# Mutating a nanobody against an actinomycete N-acetyltransferase

The target was an N-acetyltransferase from Actinomycetes, possibly a single domain of it.

Target sequence: MTSQGTEESGTSDVSVTNDEAGQQYTASLDGESVGTAAYERSGDSIVFTHTVVEPAAEGRGVGSALVRHALDEAREQQLTVVPKCQFVAAYIERHPEYQDLTN

Starting nanobody, numbered sequentially along the chain: DVQLQESGGGSVQAGGSLTLSCTASGLTDGQPGIGWYRQAPGKERELIATITRRGRAIYKDSVQGRFIITRDNTGDNTKSTVTLQMNRLKPEDTAVYYCNTLDLDEERETWGQGTRVTVSS

Predicted structure:
């Protein structure tokens, strides 16, 4: 696409990283931290305890990107997911392909 | 808009039971679950039970087997009644209990006003 006048600033990719020292996934949008999903490791389980999306970033898919990334990593690491926060629990209810990660 | 109202709190002796109710209105497809949280004095608010639209219940370990969450969605999908039956209550269950729902698309939580539960030893 070479025309710059007709392309809107589209979806900014939400970037998610795992801050293992802080025990939380962190989401960034346009270079700014906009959300976190806190967890606690317990053996072969990962317990999601708290999910926060900054008010200015609400409704932009930040929470979904956070949780999708975290659940995909939990699957790759063969962890059992324990959703102790409402956001993760609600996300799994809407996306039942992740249900097999829970007991 | 989503509205939540808790009821049923009170004082009870250890070993007793209480039933809390949460009436919800204004629900959309964005709220697949309704949860109960509690906040004990000096503690952070914690999720203790949640129930999905399909009736799947998840419990915090400390209440598993003692608390029963149920959900009645009969009729209008914009309304729901969620009940938390609390059995074999212990002094450590003393807290303000809040019902909560999350709009997954707007990424915004809605809270009730809370209902106080006191368990005497």
């Amino acid at each position: 696409m070479t025309s710059q006048g007709t392309e809107e600033s589209g979806t900014s990719d939400v970037s998610v990283t795992n801050d293992e020292a802080g025990q939380q996934y962190t989401a960034s949008l346009d270079g700014e931290s906009v959300g976190t999903a806190a967890y606690e490791r317990s053996g072969d389980s990962i317990v999601f305890t708290h999910t926060v999306v900054e008010p200015a970033a609400e409704g932009r898919g930040v929470g979904s990107a956070l949780v999708r990334h975290a659940l995909d990593e939990a699957r790759e690491q063969q962890l059992t997911v324990v959703p102790k926060c409402q956001f993760v629990a609600a996300y799994i209810e809407r996306h039942p392909e992740y249900q097999d990660l829970t007991n | 808009d989503v509205q939540l109202q808790e009821s049923g709190g009170g004082s009870v002796q250890a070993g007793g039971s209480l039933t809390l109710s949460c009436t919800a209105s204004g629900l959309t497809d964005g709220q697949p679950g309704i949860g109960w949280y509690r906040q004990a004095p000096g503690k952070e608010r914690e999720l203790i039970a949640t129930i999905t639209r399909r009736g799947r219940a998840i419990y915090k370990d400390s209440v598993q087997g003692r608390f029963i969450i149920t959900r009645d969605n009969t009729g209008d999908n914009t309304k729901s009644t969620v009940t938390l039956q609390m059995n074999r209550l212990k002094p450590e269950d003393t807290a303000v209990y809040y019902c909560n729902t999350l709009d997954l698309d707007e990424e915004r939580e809605t809270w009730g006003q809370g209902t106080r539960v006191t368990v005497s030893s």

All structures and binding effects described here were computed, not measured.

## Glycine in place of Tyr59

The first candidate put glycine in place of Tyr59, a CDR2 residue whose backbone hydrogen-bonded to the target's Lys84. The mutation was predicted to be harmless but no improvement, so the starting design remained the template. Glycine only grazed target Pro83, and the bond to Lys84 disappeared, as did links from binder Asp29 and Arg54 to the target. The contacts do not explain why these losses were tolerated.

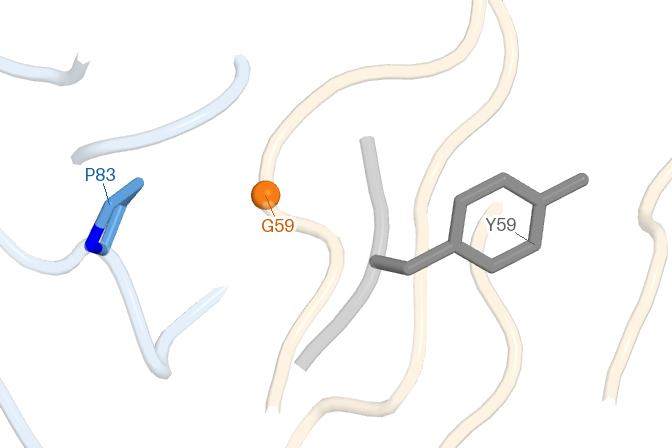
Glycine in place of Tyr59 near target Pro83, with the old binder laid onto the new pose, the old side chain gray, the new residue orange and the target blue. In every panel, a dashed line is a polar contact in that particular model; the description keeps to bonds found in a majority of the models.

## Tyrosine in place of Thr52, histidine in place of Leu102

Thr52 in CDR2 lay against the target's Glu93, and Leu102 in CDR3 against Gln86 and Phe87 of the same helix. With tyrosine and histidine in their respective places, the candidate was predicted to bind far more weakly and was dropped. It had no reliable binding geometry. Crowding by the rings is plausible, but neither mutation could be singled out.

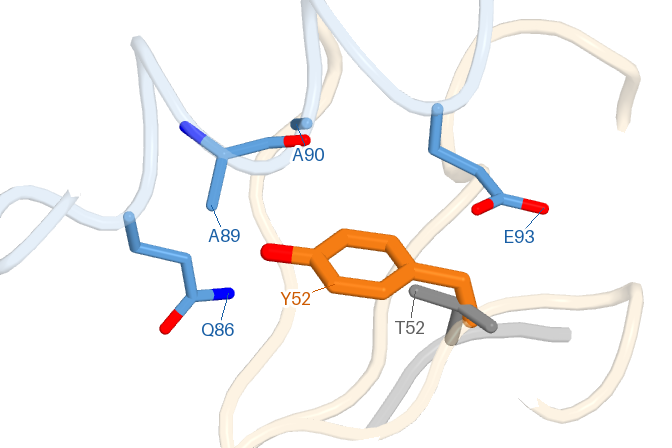
Tyrosine in place of Thr52, with target Gln86, Ala89, Ala90 and Glu93.

## Asparagine in place of Thr52, phenylalanine in place of Leu102

The same two positions, facing target Glu93 and the Gln86–Phe87 pair, next received asparagine at 52 and phenylalanine at 102. This combination was predicted to be harmful, and the template stood. The nanobody could not be placed with confidence, leaving no contacts to show which mutation was responsible.

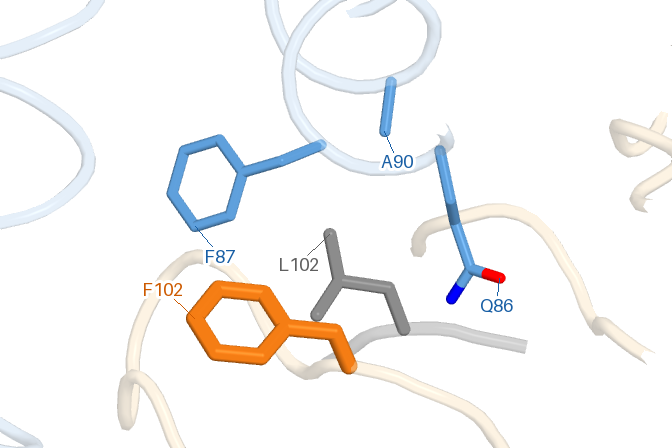
Phenylalanine in place of Leu102, with target Gln86, Phe87 and Ala90.

## Valine in place of Thr52

Valine in place of Thr52 exchanged a hydroxyl for a methyl beside the target's Glu93. The candidate was predicted to bind more tightly and became the template. Valine kept the Glu93 contact and added target Ala89, although binder Asp29 lost its backbone hydrogen bond to target Arg94. A nonpolar group of threonine's shape probably suited this alanine-lined stretch of helix.

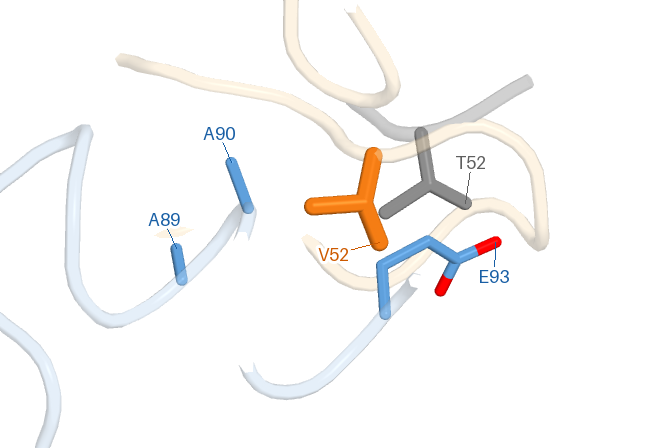
Valine in place of Thr52, with target Ala89, Ala90 and Glu93.

## Leucine in place of Arg56, valine in place of Leu102

Arg56 in CDR2 just brushed the target's Thr102, while the binder's Leu102 rested on target Gln86 and Phe87. Leucine at 56 together with valine at 102 was predicted to be harmful, and neither was kept. Leu56 found no lasting partner, and Val102 touched the same residues as before. This candidate alone could not apportion the loss.

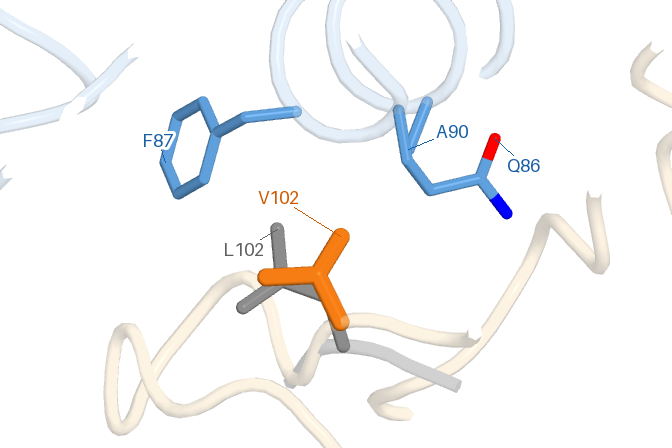
Valine in place of Leu102 in the double mutant, with target Gln86, Phe87 and Ala90.

## Serine in place of Gly30

In CDR1, serine went in place of Gly30, which made only glancing contact with the target's Arg94. The mutation was predicted to be helpful and joined Val52 in the template. Serine itself hardly touched Arg94, but its neighbor Asp29 now formed a salt bridge with it. Being less flexible than glycine, serine may have steadied the loop for that pairing.

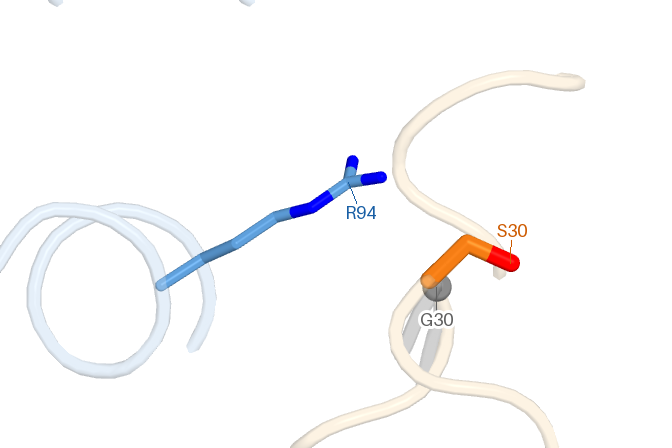
Serine in place of Gly30, with target Arg94.

## Valine in place of Leu102

Valine was now tried alone in place of Leu102, which still lay on target Gln86 and Phe87. Weaker binding was predicted, so leucine stayed. Valine reached both residues, but the binder lost Asp29's salt bridge to Arg94 and Val52's contact with Ala89. In this template, the shorter side chain may have let the nanobody shift along the helix.

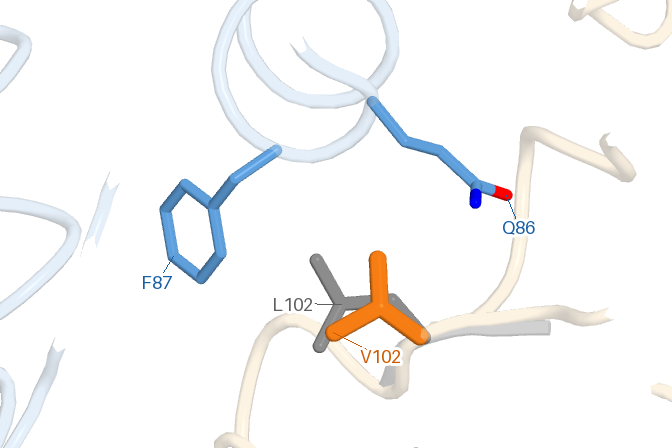
Valine in place of Leu102, with target Gln86 and Phe87.

## Alanine in place of Gly33, phenylalanine in place of Arg56

Gly33 in CDR1 skimmed the target's Gln86 and Ala90, and in this template Arg56 touched and hydrogen-bonded to target Thr102. With alanine at 33 and phenylalanine at 56, the candidate was predicted to bind more tightly, and both mutations were carried forward. Ala33 settled against Gln86 and Ala90, Phe56 lay on target Pro83, and binder Thr50 packed closer to Gln86. A methyl filling a gap and a ring covering a proline are both plausible gains, but neither was tested alone.

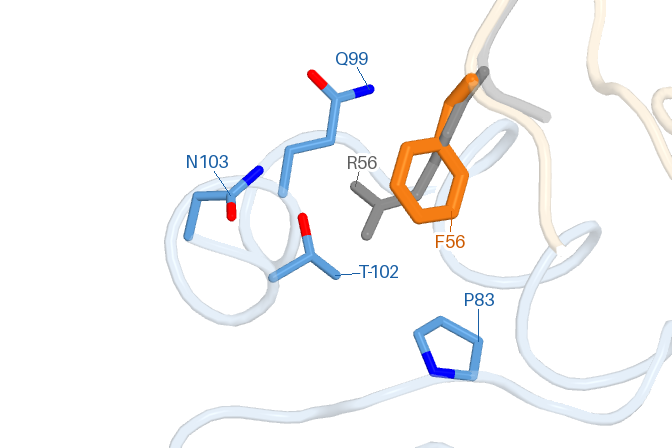
Phenylalanine in place of Arg56, with target Pro83, Gln99, Thr102 and Asn103.

## Valine in place of Ile58

Ile58 in CDR2 spanned the target's Pro83, Lys84 and Cys85. Valine in its place was predicted to leave binding about the same and was not adopted. It reached only Pro83, and binder Asp29, Ala33 and Thr50 each gave up an interaction. A new hydrogen bond from binder Tyr37 to target Gln86, and contact between Phe56 and target Thr102, may have compensated.

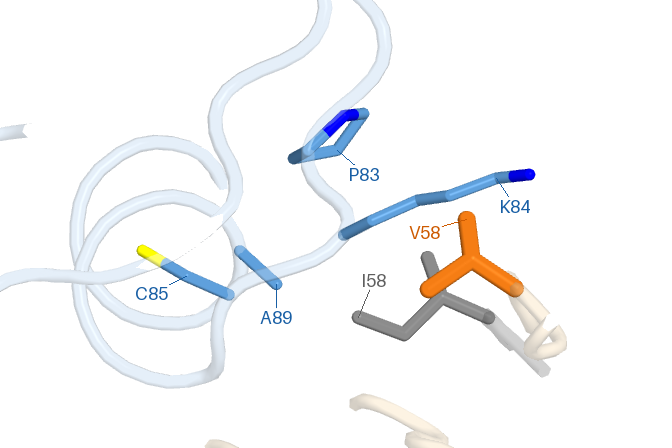
Valine in place of Ile58, with target Pro83, Lys84, Cys85 and Ala89.

## Valine in place of Leu102, alongside Ala33 and Phe56

In the current template, Leu102 leaned only on the target's Phe87. Valine in its place was predicted to be harmless, though without benefit, and leucine was retained. Valine touched both Gln86 and Phe87, and nothing was lost elsewhere. The added packing at 33 and 56 may have made the interface less dependent on leucine's length.

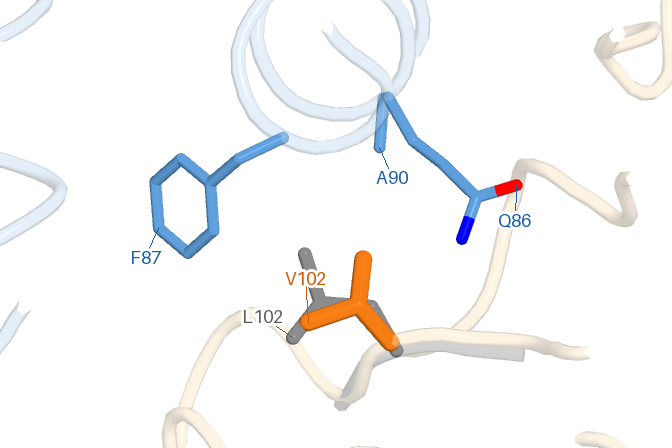
Valine in place of Leu102 in the template carrying Ala33 and Phe56, with target Gln86, Phe87 and Ala90.

## Glutamate in place of Leu104

Leu104 in CDR3 sat among the target's Phe87, Ala90, Tyr91 and Arg94. Putting glutamate there was predicted to be harmful, and the template was unchanged. Glutamate kept those neighbors, hydrogen-bonded to the Tyr91 backbone and formed a salt bridge with Arg94. However, binder Asp29 traded its own bridge to Arg94 for a backbone hydrogen bond, and Ala33 left Ala90. The new bonds probably did not repay the cost of burying a charge in a largely nonpolar patch.

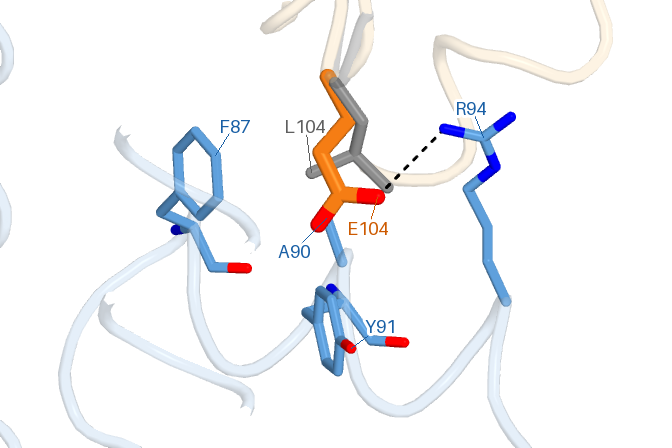
Glutamate in place of Leu104, with target Phe87, Ala90, Tyr91 and Arg94.

## Arginine in place of Val52

Arginine went in place of Val52, which nestled against the target's Ala89 and Glu93. The candidate was predicted to bind much more weakly and was discarded. Arginine kept both contacts, made a salt bridge with Glu93 and hydrogen-bonded to target Gln99. Yet binder Ala33 and Thr50 lost their packing against Gln86, and Arg54 came off Gln99, suggesting that the long side chain disturbed the surrounding fit.

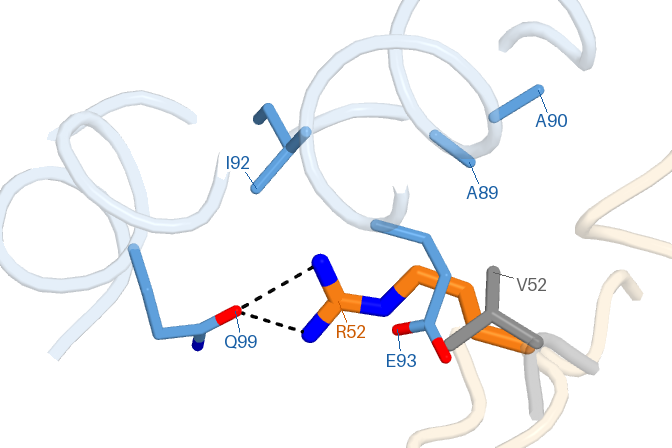
Arginine in place of Val52, with target Ala89, Ala90, Ile92, Glu93 and Gln99.

## Phenylalanine in place of Val52

Phenylalanine in place of Val52 offered target Ala89 and Glu93 a larger nonpolar partner. It was predicted to be very harmful, so valine stayed. No dependable arrangement of the complex emerged. Together with the arginine and tyrosine candidates, this suggested that the site had little room for bulk, whatever its chemistry.

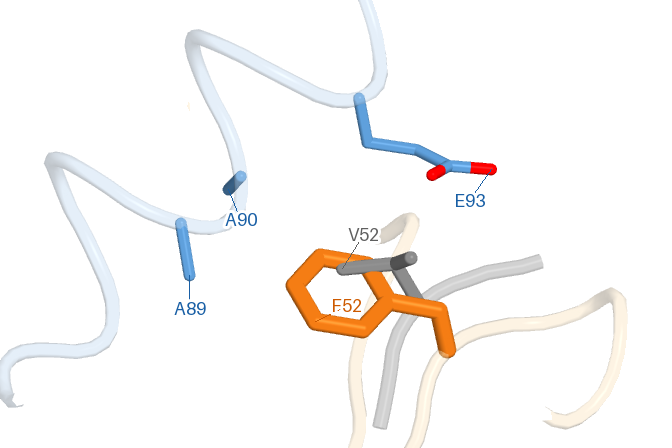
Phenylalanine in place of Val52, with target Ala89, Ala90 and Glu93.

## Histidine in place of Arg54

Arg54 in CDR2 touched the target's Glu93 and Gln99, holding Glu93 through a salt bridge and a backbone hydrogen bond. Histidine in its place was predicted to be neutral, and the template kept arginine. The salt bridge and Gln99 contact went, but histidine stayed against Glu93, preserved the backbone bond and added a side-chain hydrogen bond. Polar pairing apparently sufficed without a full charge.

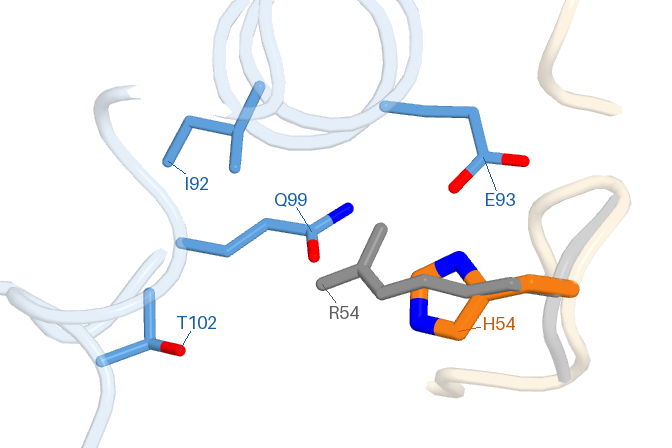
Histidine in place of Arg54, with target Ile92, Glu93, Gln99 and Thr102.

## Tryptophan in place of Leu102

Next came tryptophan in place of Leu102, the binder residue resting on target Phe87. This candidate was predicted to bind more weakly and was set aside. Tryptophan touched Gln86 and Phe87, and binder Asn100 gained a backbone hydrogen bond to Gln86. Meanwhile Ala33, Ile58 and Glu107 lost contact with target Gln86, Cys85 and Glu58, respectively. The large ring probably displaced the surfaces around it.

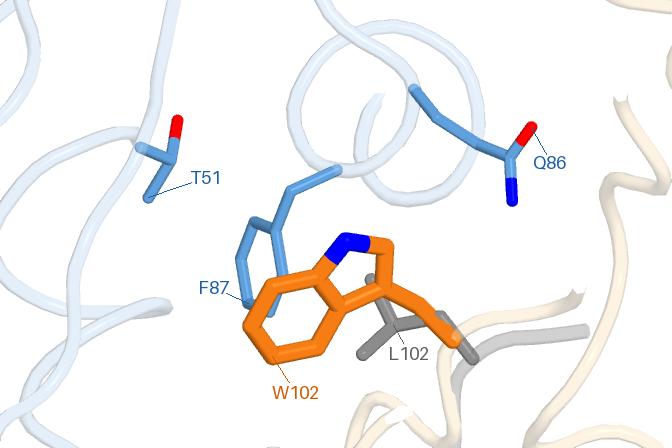
Tryptophan in place of Leu102, with target Thr51, Gln86 and Phe87.

## Phenylalanine in place of Arg54

Phenylalanine was put in place of Arg54, the binder residue that paired with target Glu93 and touched Gln99. The mutation was predicted to be harmful and was not kept. The ring scarcely met Glu93, and binder Asp29 lost its salt bridge to Arg94. Unlike arginine or histidine, phenylalanine has no side-chain donor for a carboxylate, which likely explained the difference.

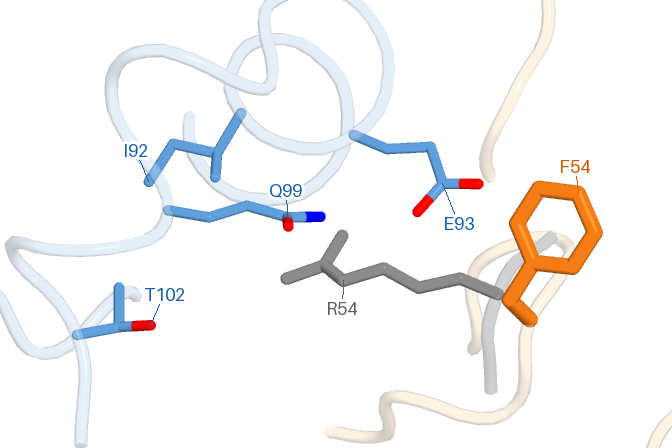
Phenylalanine in place of Arg54, with target Ile92, Glu93, Gln99 and Thr102.

## Histidine in place of Glu107

Glu107 in CDR3 touched the target's Val53, Glu58 and Phe87 and hydrogen-bonded to the backbone of its Gly59, Val62 and Gly63. With histidine in its place, weaker binding was predicted, and glutamate stayed. Only the Val53 and Phe87 contacts survived. Backbone amides where a loop enters a helix often cradle an anion, and histidine presumably could not stand in for the carboxylate.

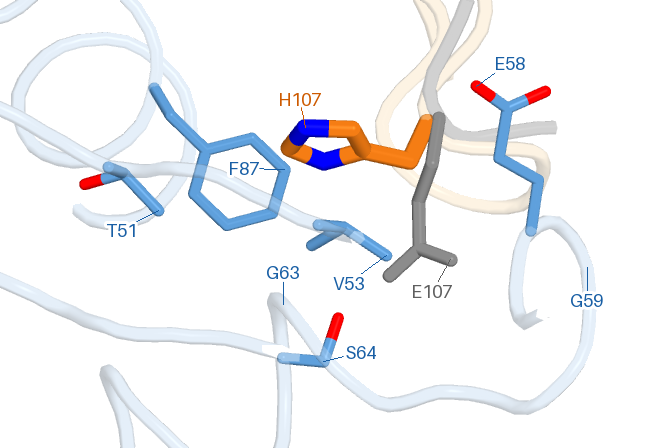
Histidine in place of Glu107, with target Val53, Glu58, Gly59, Gly63 and Phe87.

## The resulting design and the target's preferences

The best design overall carried serine in place of Gly30, alanine in place of Gly33, valine in place of Thr52 and phenylalanine in place of Arg56. It was predicted to bind far more tightly than the starting nanobody, with a confidently modelled interface.

Final sequence: DVQLQESGGGSVQAGGSLTLSCTASGLTDSQPAIGWYRQAPGKERELIATIVRRGFAIYKDSVQGRFIITRDNTGDNTKSTVTLQMNRLKPEDTAVYYCNTLDLDEERETWGQGTRVTVSS

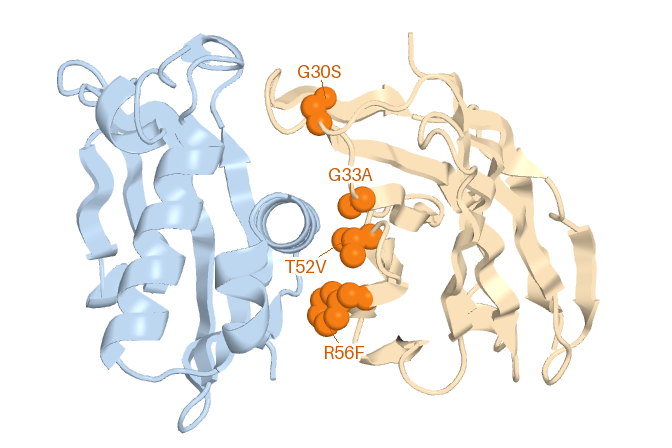
The whole final complex, with the target pale blue, the binder pale orange and the side chains that differ from the start as orange spheres.

The predictions favored close nonpolar packing along the target helix from Gln86 to Arg94: a compact valine at binder position 52, leucine at 104, and leucine at 102, where valine was tolerated only in the final template. Alanine at 33 and phenylalanine at 56 were favored as a pair, with Phe56 and Ile58 covering target Pro83.

Around that core, they favored glutamate at binder position 107 for the target backbone from Gly59 to Gly63, a hydrogen-bond donor at 54 for target Glu93, and serine at 30 beside the Asp29 that paired with target Arg94. They disfavored bulk at 52 or 102, an acid at 104, a purely nonpolar ring at 54, and new salt bridges made at the expense of the surrounding fit.